Q: How can a nanobody cover an exposed, largely nonpolar helical surface while accommodating the charged residues around it? That is the problem posed by this target, a response regulatory domain-containing protein.

The target sequence is MRRCILAIDDSKAIRFLLHTVLGKDYQVVTAPDACSAMFWLAKKNLPDLIIAEPQLPDVQDWELITEFSSSAIYRDIPLIVLSSLDKDATAAKCLKYGIADYYMKPFNPLELSETVQKLLSRVASKLNENEVN

The starting nanobody is QVQLVESGGGVVQPGRSLRLSCAASGFTFSSYDMGWYRQAPGKQRELVAYIFRSGRSSRYADSVKGRFTISRDNSKNTMYLQMNSLKPEDTAVYYCARFDILLGFKIYWGQGTQVTVSS

Modelled complex:
Amino acid sequence: MRRCILAIDDSKAIRFLLHTVLGKDYQVVTAPDACSAMFWLAKKNLPDLIIAEPQLPDVQDWELITEFSSSAIYRDIPLIVLSSLDKDATAAKCLKYGIADYYMKPFNPLELSETVQKLLSRVASKLNENEVN
Amino acid sequence: QVQLVESGGGVVQPGRSLRLSCAASGFTFSSYDMGWYRQAPGKQRELVAYIFRSGRSSRYADSVKGRFTISRDNSKNTMYLQMNSLKPEDTAVYYCARFDILLGFKIYWGQGTQVTVSS
């Protein structure tokens, strides 16, 4: 498995679902809170894509999302938000923070998997363009 | 400008305790996540403990979980590592670290303090 997904969600059921659905094609690393995710990153790990629930027990509001979006390195990593908020609240927050890819819970795992594949293919296409002639 | 000064290291027998301190200056301490790394002879530097800027959340390497406790006092610009039930495997230089996630997880290091656990 060559591509790595960091999945951050305080729901054990969601972490299990994401590992089951995406783990067939990707290395899936789950974290139950922001501090666990930061610990994993601090060990010099770098994911190819992040899936994050923004409402986590150890951060306020969307602090983790804004940290990733502002980072010189992590802002270029594709990010999918899996939100516990309703559609209007999620859309407003995502617009505010420039997040293009999001789902409200409950979500369709097949649609999520297709978005993951699309986003990871887009990154690969950028790398191949740099190698052209 | 950023200064991190570790203290509290020493030579102790297995099973004993040590408390490390990290005095920070040259930046707004309460705005940054902090941590402790260690480097044993001939090994790579490894993350031991991580603490959020608020002090409310922390995480540990499996090798020290249940024995070590990281804490911080933002009013004193100081971070601590309480190390209990020390083992010879804990022998290392311990480094205070400040994390800057906005700069691609840039780490600012202290000078280190030696901890030696031997009979």
């Amino acid at each position: 498995m060559r591509r790595c997904i960091l999945a951050i969600d305080d729901s054990k059921a969601i972490r299990f679902l994401l590992h089951t659905v995406l783990g067939k094609d990707y290395q899936v690393v789950t974290a139950p809170d922001a501090c666990s995710a930061m610990f994993w990153l601090a060990k010099k790990n770098l994911p190819d894509l992040i899936i994050a629930e923004p409402q986590l027990p150890d951060v306020q509001d969307w602090e983790l999302i804004t940290e990733f979006s502002s980072s010189a390195i992590y802002r270029d990593i594709p990010l999918i938000v899996l939100s516990s908020l309703d559609k209007d609240a999620t859309a407003a927050k995502c617009l505010k923070y420039g997040i293009a890819d999001y789902y409200m819970k409950p979500f369709n795992p097949l649609e999520l998997s297709e978005t993951v594949q699309k986003l990871l293919s887009r990154v690969a296409s950028k790398l191949n363009e740099n190698e052209v002639n | 400008q950023v200064q991190l000064v570790e203290s509290g290291g020493g030579v102790v027998q297995p099973g004993r305790s040590l408390r490390l301190s990290c005095a920070a200056s040259g930046f707004t301490f309460s705005s940054y996540d902090m941590g402790w790394y260690r480097q044993a002879p001939g090994k790579q530097r490894e993350l031991v403990a991580y603490i959020f800027r608020s002090g409310r959340s922390s995480r540990y390497a499996d090798s020290v979980k249940g024995r070590f406790t990281i804490s911080r006092d933002n009013s004193k610009n100081t971070m601590y590592l309480q190390m209990n039930s020390l083992k010879p495997e804990d022998t290392a230089v311990y480094y205070c670290a400040r994390f800057d996630i906005l700069l691609g997880f840039k780490i600012y290091w202290g000078q280190g303090t030696q901890v030696t656990v031997s009979s």

A: Burying nonpolar surface is generally favorable, but polar groups that lose their water need new partners. Every structure and binding outcome here is computed rather than measured. Numbering is sequential along each chain, with no antibody scheme, and each mutant is compared with the parent, the best design so far.

Q: Would the binder substitutions D33G, F52T, S54N and L103S together tighten or loosen the grip on the target?

A: Loosen it greatly, by prediction. In the parent, CDR2's Phe52 lies against target Ala34, Cys35, Met38, Asp58 and Val59, while the other three positions make no consistent contact. Losing that ring is a plausible cause, but the mutant cannot be placed reliably on the target.

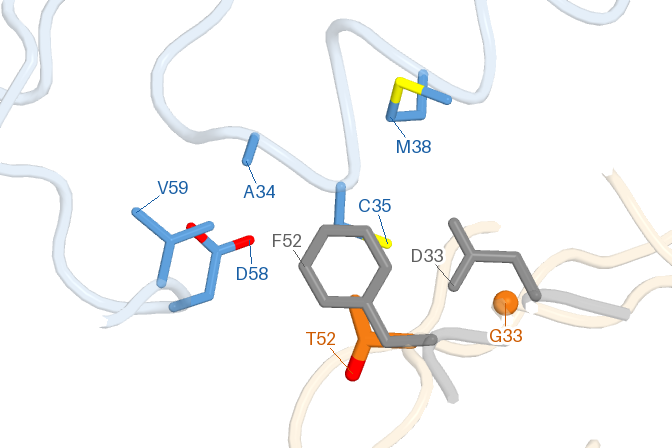
F52T and D33G are shown with target Ala34, Cys35, Met38, Asp58 and Val59, with old side chains gray, new ones orange and target residues blue. In every panel, a dashed line is a polar contact in that particular model; the description keeps to bonds found in a majority of the models.

Q: Do R53Y, R59K, F99Y and I101L make a weaker binder?

A: Yes, it is predicted to be weaker. Binder Arg53 trades its salt bridge to target Glu67 for a tyrosine hydrogen bond to Glu63. Lysine at 59 keeps only target Phe39, losing arginine's salt bridge to Asp33, hydrogen bond to Ser36 and contact with Cys35. The two CDR3 positions keep their partners, so the lost arginines are the likelier cause.

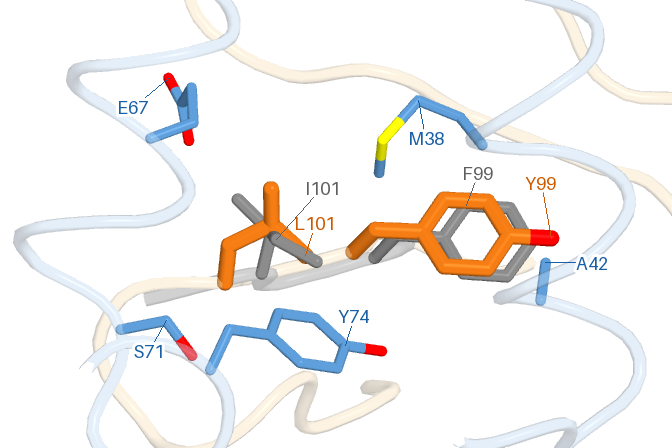
I101L and F99Y are shown with target Met38, Ala42, Glu67, Ser71 and Tyr74.

Q: Does L102A disrupt association with the target?

A: No, predicted association improves, and this becomes the parent. In CDR3, alanine gives up leucine's contact with target Ser70 but keeps the backbone hydrogen bond to Ala72. The contacts alone do not explain the gain.

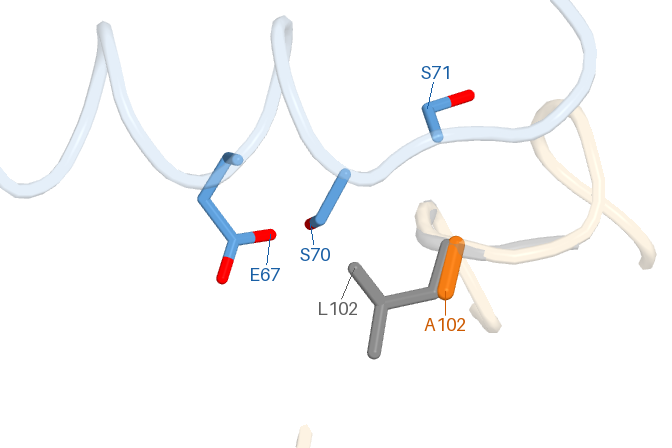
L102A is shown with target Glu67, Ser70 and Ser71.

Q: Should I prioritize F52L when choosing binders to make?

A: Yes, predicted binding rises, and it is carried forward. Leucine touches only target Cys35 and Asp58, but other binder residues gain: Arg56 hydrogen-bonds to the backbone of target Pro57, Ser57 meets target Asp58, and Ile101 reaches target Glu67. A smaller nonpolar side chain may let the loops settle closer.

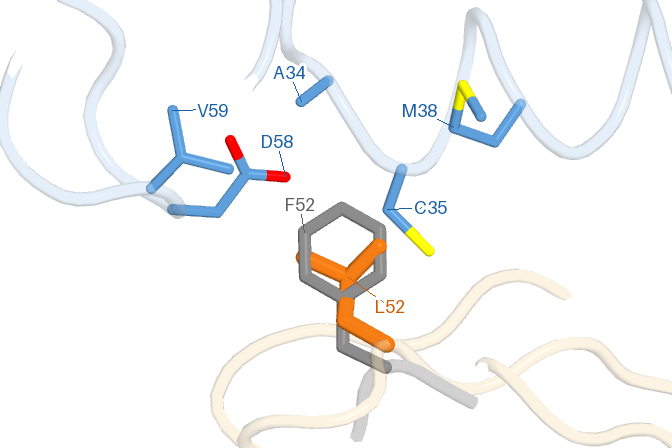
F52L is shown with target Ala34, Cys35, Met38, Asp58 and Val59.

Q: Would R53H tighten or loosen the grip?

A: Neither, the prediction suggests, so the parent stays. A hydrogen bond to target Glu63 replaces the salt bridge to Glu67. This acidic edge apparently accepts either partner.

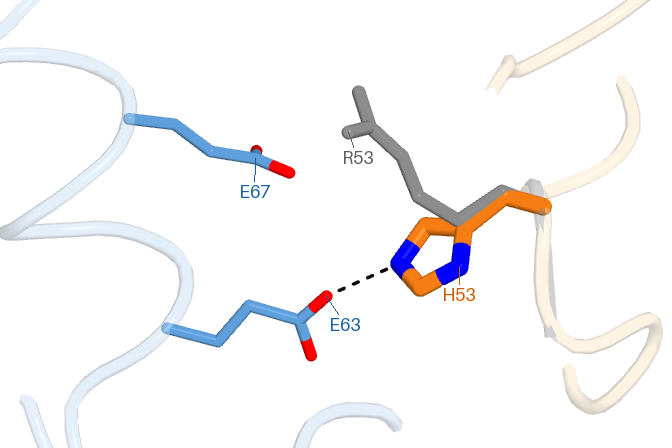
R53H is shown with target Glu63 and Glu67.

Q: I wonder whether S54N, F99I, A102F and F105N make a weaker binder.

A: A stronger one, in fact, by prediction, and it becomes the parent. Where alanine offered a backbone bond to target Ala72, binder Phe102 nestles among target Met38, Leu64, Glu67, Phe68, Ser71 and Tyr74, its backbone bonding to Ser71. Binder Ile101 leaves target Glu67 and Ser71 for Leu41 and Ala42, which the ring at 105 previously covered, and Ile99 only grazes Ala42.

Binder Asn105 bonds through its backbone to target Lys44, and Asn54 to the backbone of target Asp58, while binder Arg56 loses its bond. Burying the new ring plausibly drives the gain, though no substitution is isolated.

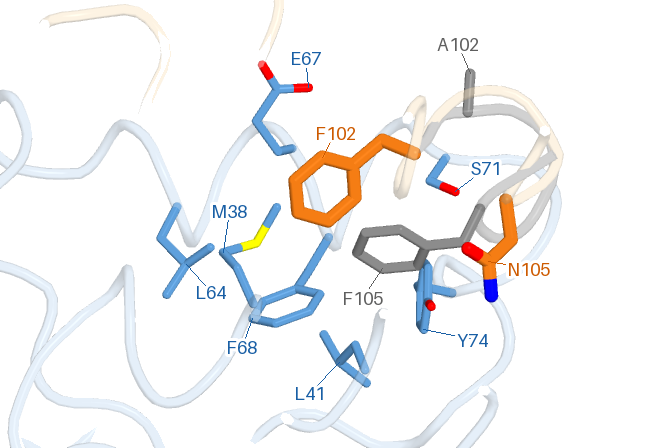
A102F and F105N are shown with target Met38, Leu41, Leu64, Glu67, Phe68, Ser71 and Tyr74.

Q: Do N54R, I101L, F102V and N105I disrupt association?

A: Yes, modelled association suffers. Binder Val102 leaves the ring's pocket and returns to the backbone bond with target Ala72. Binder Leu101 shifts toward target Glu67 and Ser71, and Ile105 covers target Leu41, Ala42 and Tyr74. Arginine at 54 swaps the bond to target Asp58 for a salt bridge to Glu63. The new contacts seemingly cannot repay the vacated pocket.

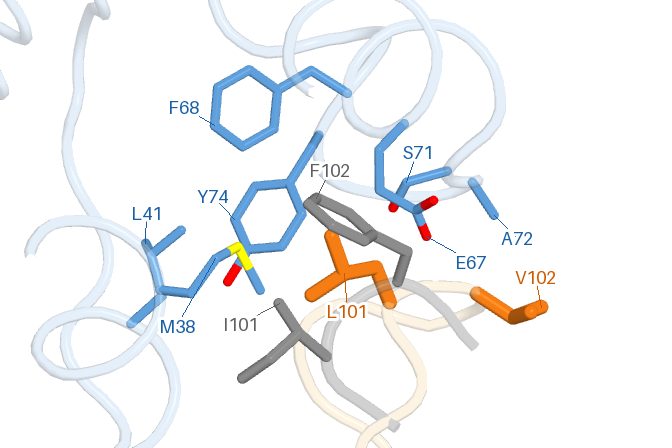
I101L and F102V are shown with target Met38, Leu41, Glu67, Phe68, Ser71, Ala72 and Tyr74.

Q: Should I prioritize a mutant with L52T, R59V, N105Y and I107Y?

A: No, predicted binding falls steeply. Valine at 59 still touches target Cys35 and Phe39 but cannot reproduce arginine's polar bonds to Asp33 and Ser36. Threonine at 52 loses target Asp58, as do the hydrogen bonds from binder Asn54 and Ser57, and Arg53's salt bridge goes too. Both tyrosines add hydrogen bonds, but the CDR2 losses probably outweigh them.

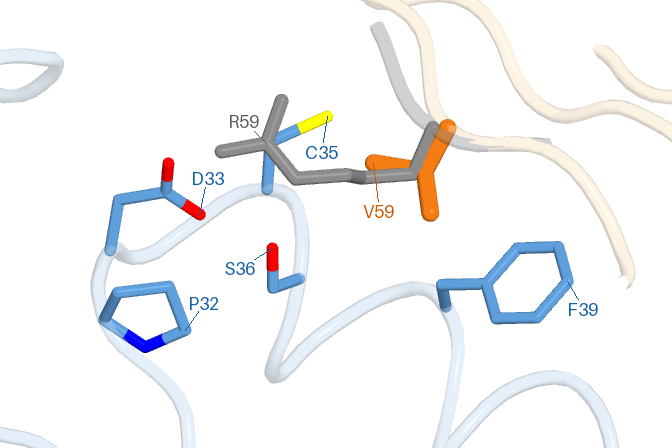
R59V is shown with target Pro32, Asp33, Cys35, Ser36 and Phe39.

Q: Would D33S, S57G, S58A and N105L tighten or loosen the grip?

A: Loosen it, in the model. Glycine at 57 lacks the hydroxyl that bonds to target Asp58, and leucine at 105 rests against target Ala42 and Lys44 without the former backbone bond. Binder positions 33 and 58 hardly engage either way, so the lost hydrogen bonds may be responsible.

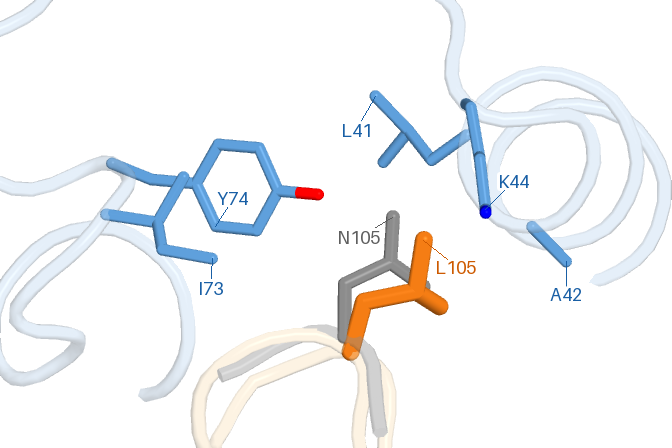
N105L is shown with target Leu41, Ala42, Lys44, Ile73 and Tyr74.

Q: Does I99L make this a weaker binder?

A: Not weaker, just about equivalent by prediction, so the parent stays. Both isomers merely brush target Ala42, which may be why their shape matters little, despite some contact shifts elsewhere.

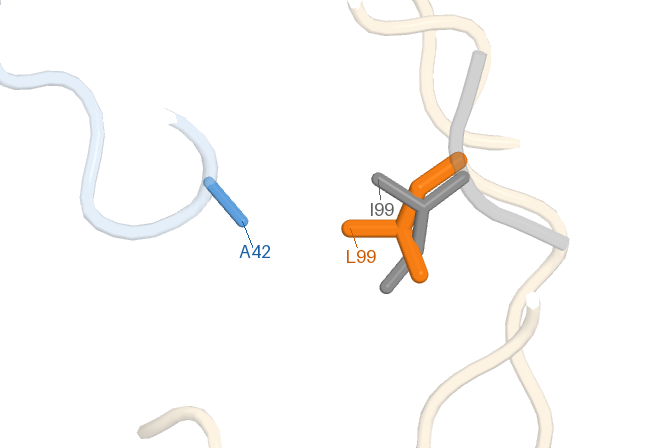
I99L is shown with target Ala42.

Q: Does S58A alone disrupt association?

A: No, computed association is essentially unaffected, and the parent is kept. Serine and alanine both just skim target Cys35, so the hydroxyl seems dispensable.

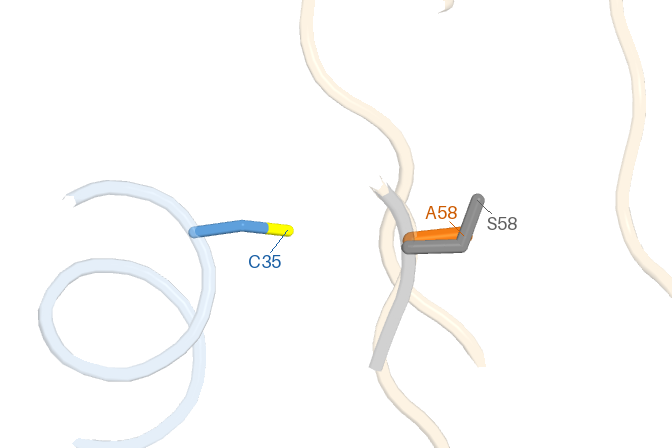
S58A is shown with target Cys35.

Q: Should I prioritize Y50F, L52N, I101P and G104S together?

A: No, expected binding drops sharply. Proline at 101 makes only glancing contacts where isoleucine covers target Met38, Leu41, Ala42 and Tyr74. Asparagine at 52 scarcely reaches target Asp58, and CDR2's hydrogen bonds to that residue and salt bridge to Glu67 disappear. The ring at 50 trades target Ala42 for Cys35, while position 104 stays peripheral. Poorer packing in both loops probably contributes.

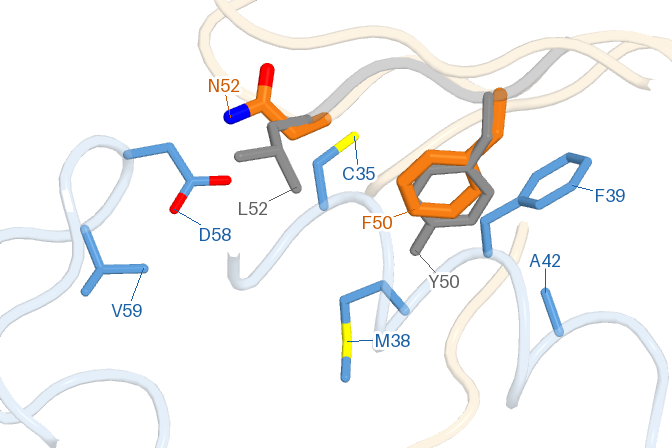
Y50F and L52N are shown with target Cys35, Met38, Phe39, Ala42, Asp58 and Val59.

Q: Would L52V tighten or loosen the grip?

A: The predicted grip loosens greatly. Valine keeps target Cys35 but loses Asp58, and binder Asn54 and Ser57 lose their hydrogen bonds to that aspartate. Being nonpolar is evidently insufficient: valine is shorter and branches next to the backbone, so it may fail to seat the loop.

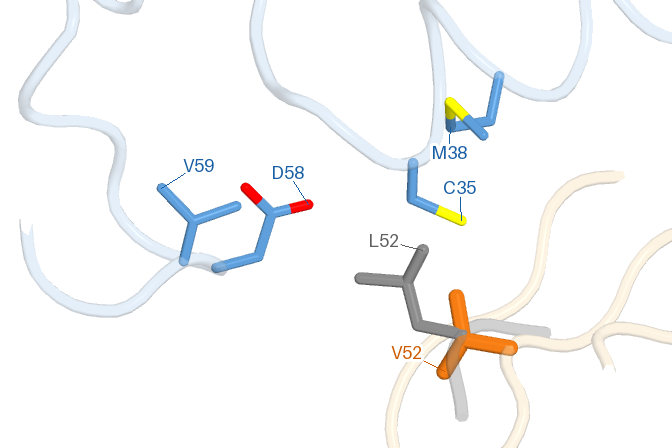
L52V is shown with target Cys35, Met38, Asp58 and Val59.

Q: Do Y50R, L52S, R56Q and N105H make a weaker binder?

A: Yes, far weaker by prediction. No trustworthy bound arrangement emerges, so the new contacts are unknown. The parent's Tyr50 covers target Met38, Phe39 and Ala42. Putting a charge there while also removing binder Leu52 could explain the fall.

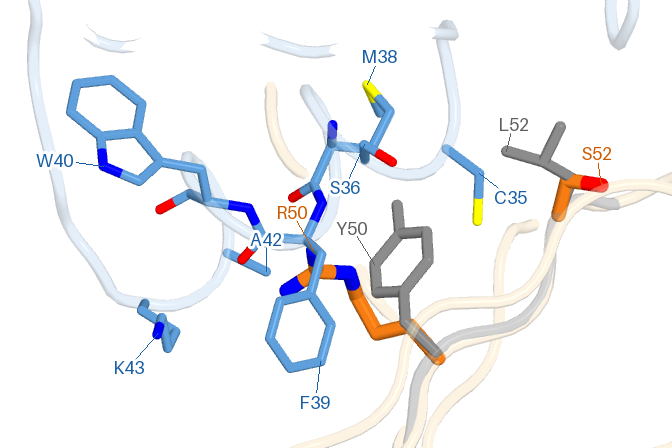
Y50R and L52S are overlaid on the parent's pose with target Cys35, Ser36, Met38, Phe39, Trp40, Ala42 and Lys43.

Q: Does S58L disrupt association?

A: Yes, predicted association is severely disrupted. Leucine, like serine, hardly meets target Cys35, yet binder Arg53 loses its salt bridge to target Glu67, Asn54 its bond to target Asp58, and Arg59 its contact with target Cys35. Since alanine is tolerated, the extra bulk may displace CDR2.

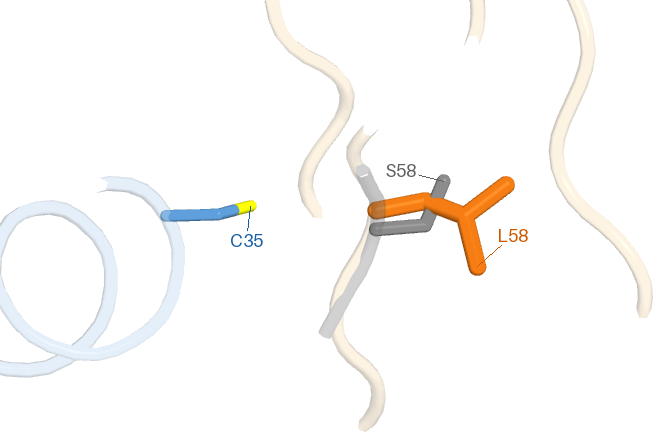
S58L is shown with target Cys35.

Q: Which design is best overall?

A: The one carrying F52L, S54N, F99I, L102F and F105N relative to the start. It is predicted to bind far better than the starting nanobody, with a confidently modelled interface.

Its sequence is QVQLVESGGGVVQPGRSLRLSCAASGFTFSSYDMGWYRQAPGKQRELVAYILRNGRSSRYADSVKGRFTISRDNSKNTMYLQMNSLKPEDTAVYYCARIDIFLGNKIYWGQGTQVTVSS

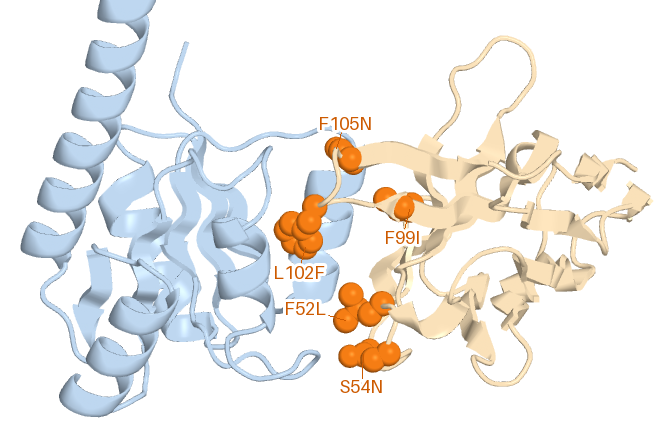
The final complex is shown with the target pale blue, the binder pale orange and side chains that differ from the start as orange spheres.

Q: What does this target want from a binder?

A: The predictions favor a nonpolar center, with binder Leu47, Tyr50 and Ile101 covering the helix that bears target Met38, Phe39 and Ala42, and an aromatic ring at 102 reaching target Leu64, Phe68 and Tyr74. Around it, they favor polar partners: binder Asn54 and Ser57 for target Asp58, Arg59 for target Asp33 and Ser36, and the Asn105 backbone for target Lys44. Those preferences rest on contacts and combined substitutions.

Single substitutions give firmer guidance. Predicted binding is best with leucine at binder position 52, and tolerates arginine or histidine at 53, serine or alanine at 58, and isoleucine or leucine at 99. The predictions argue against short side chains at 52, bulk at 58, and changes that pull CDR2 away from target Asp58.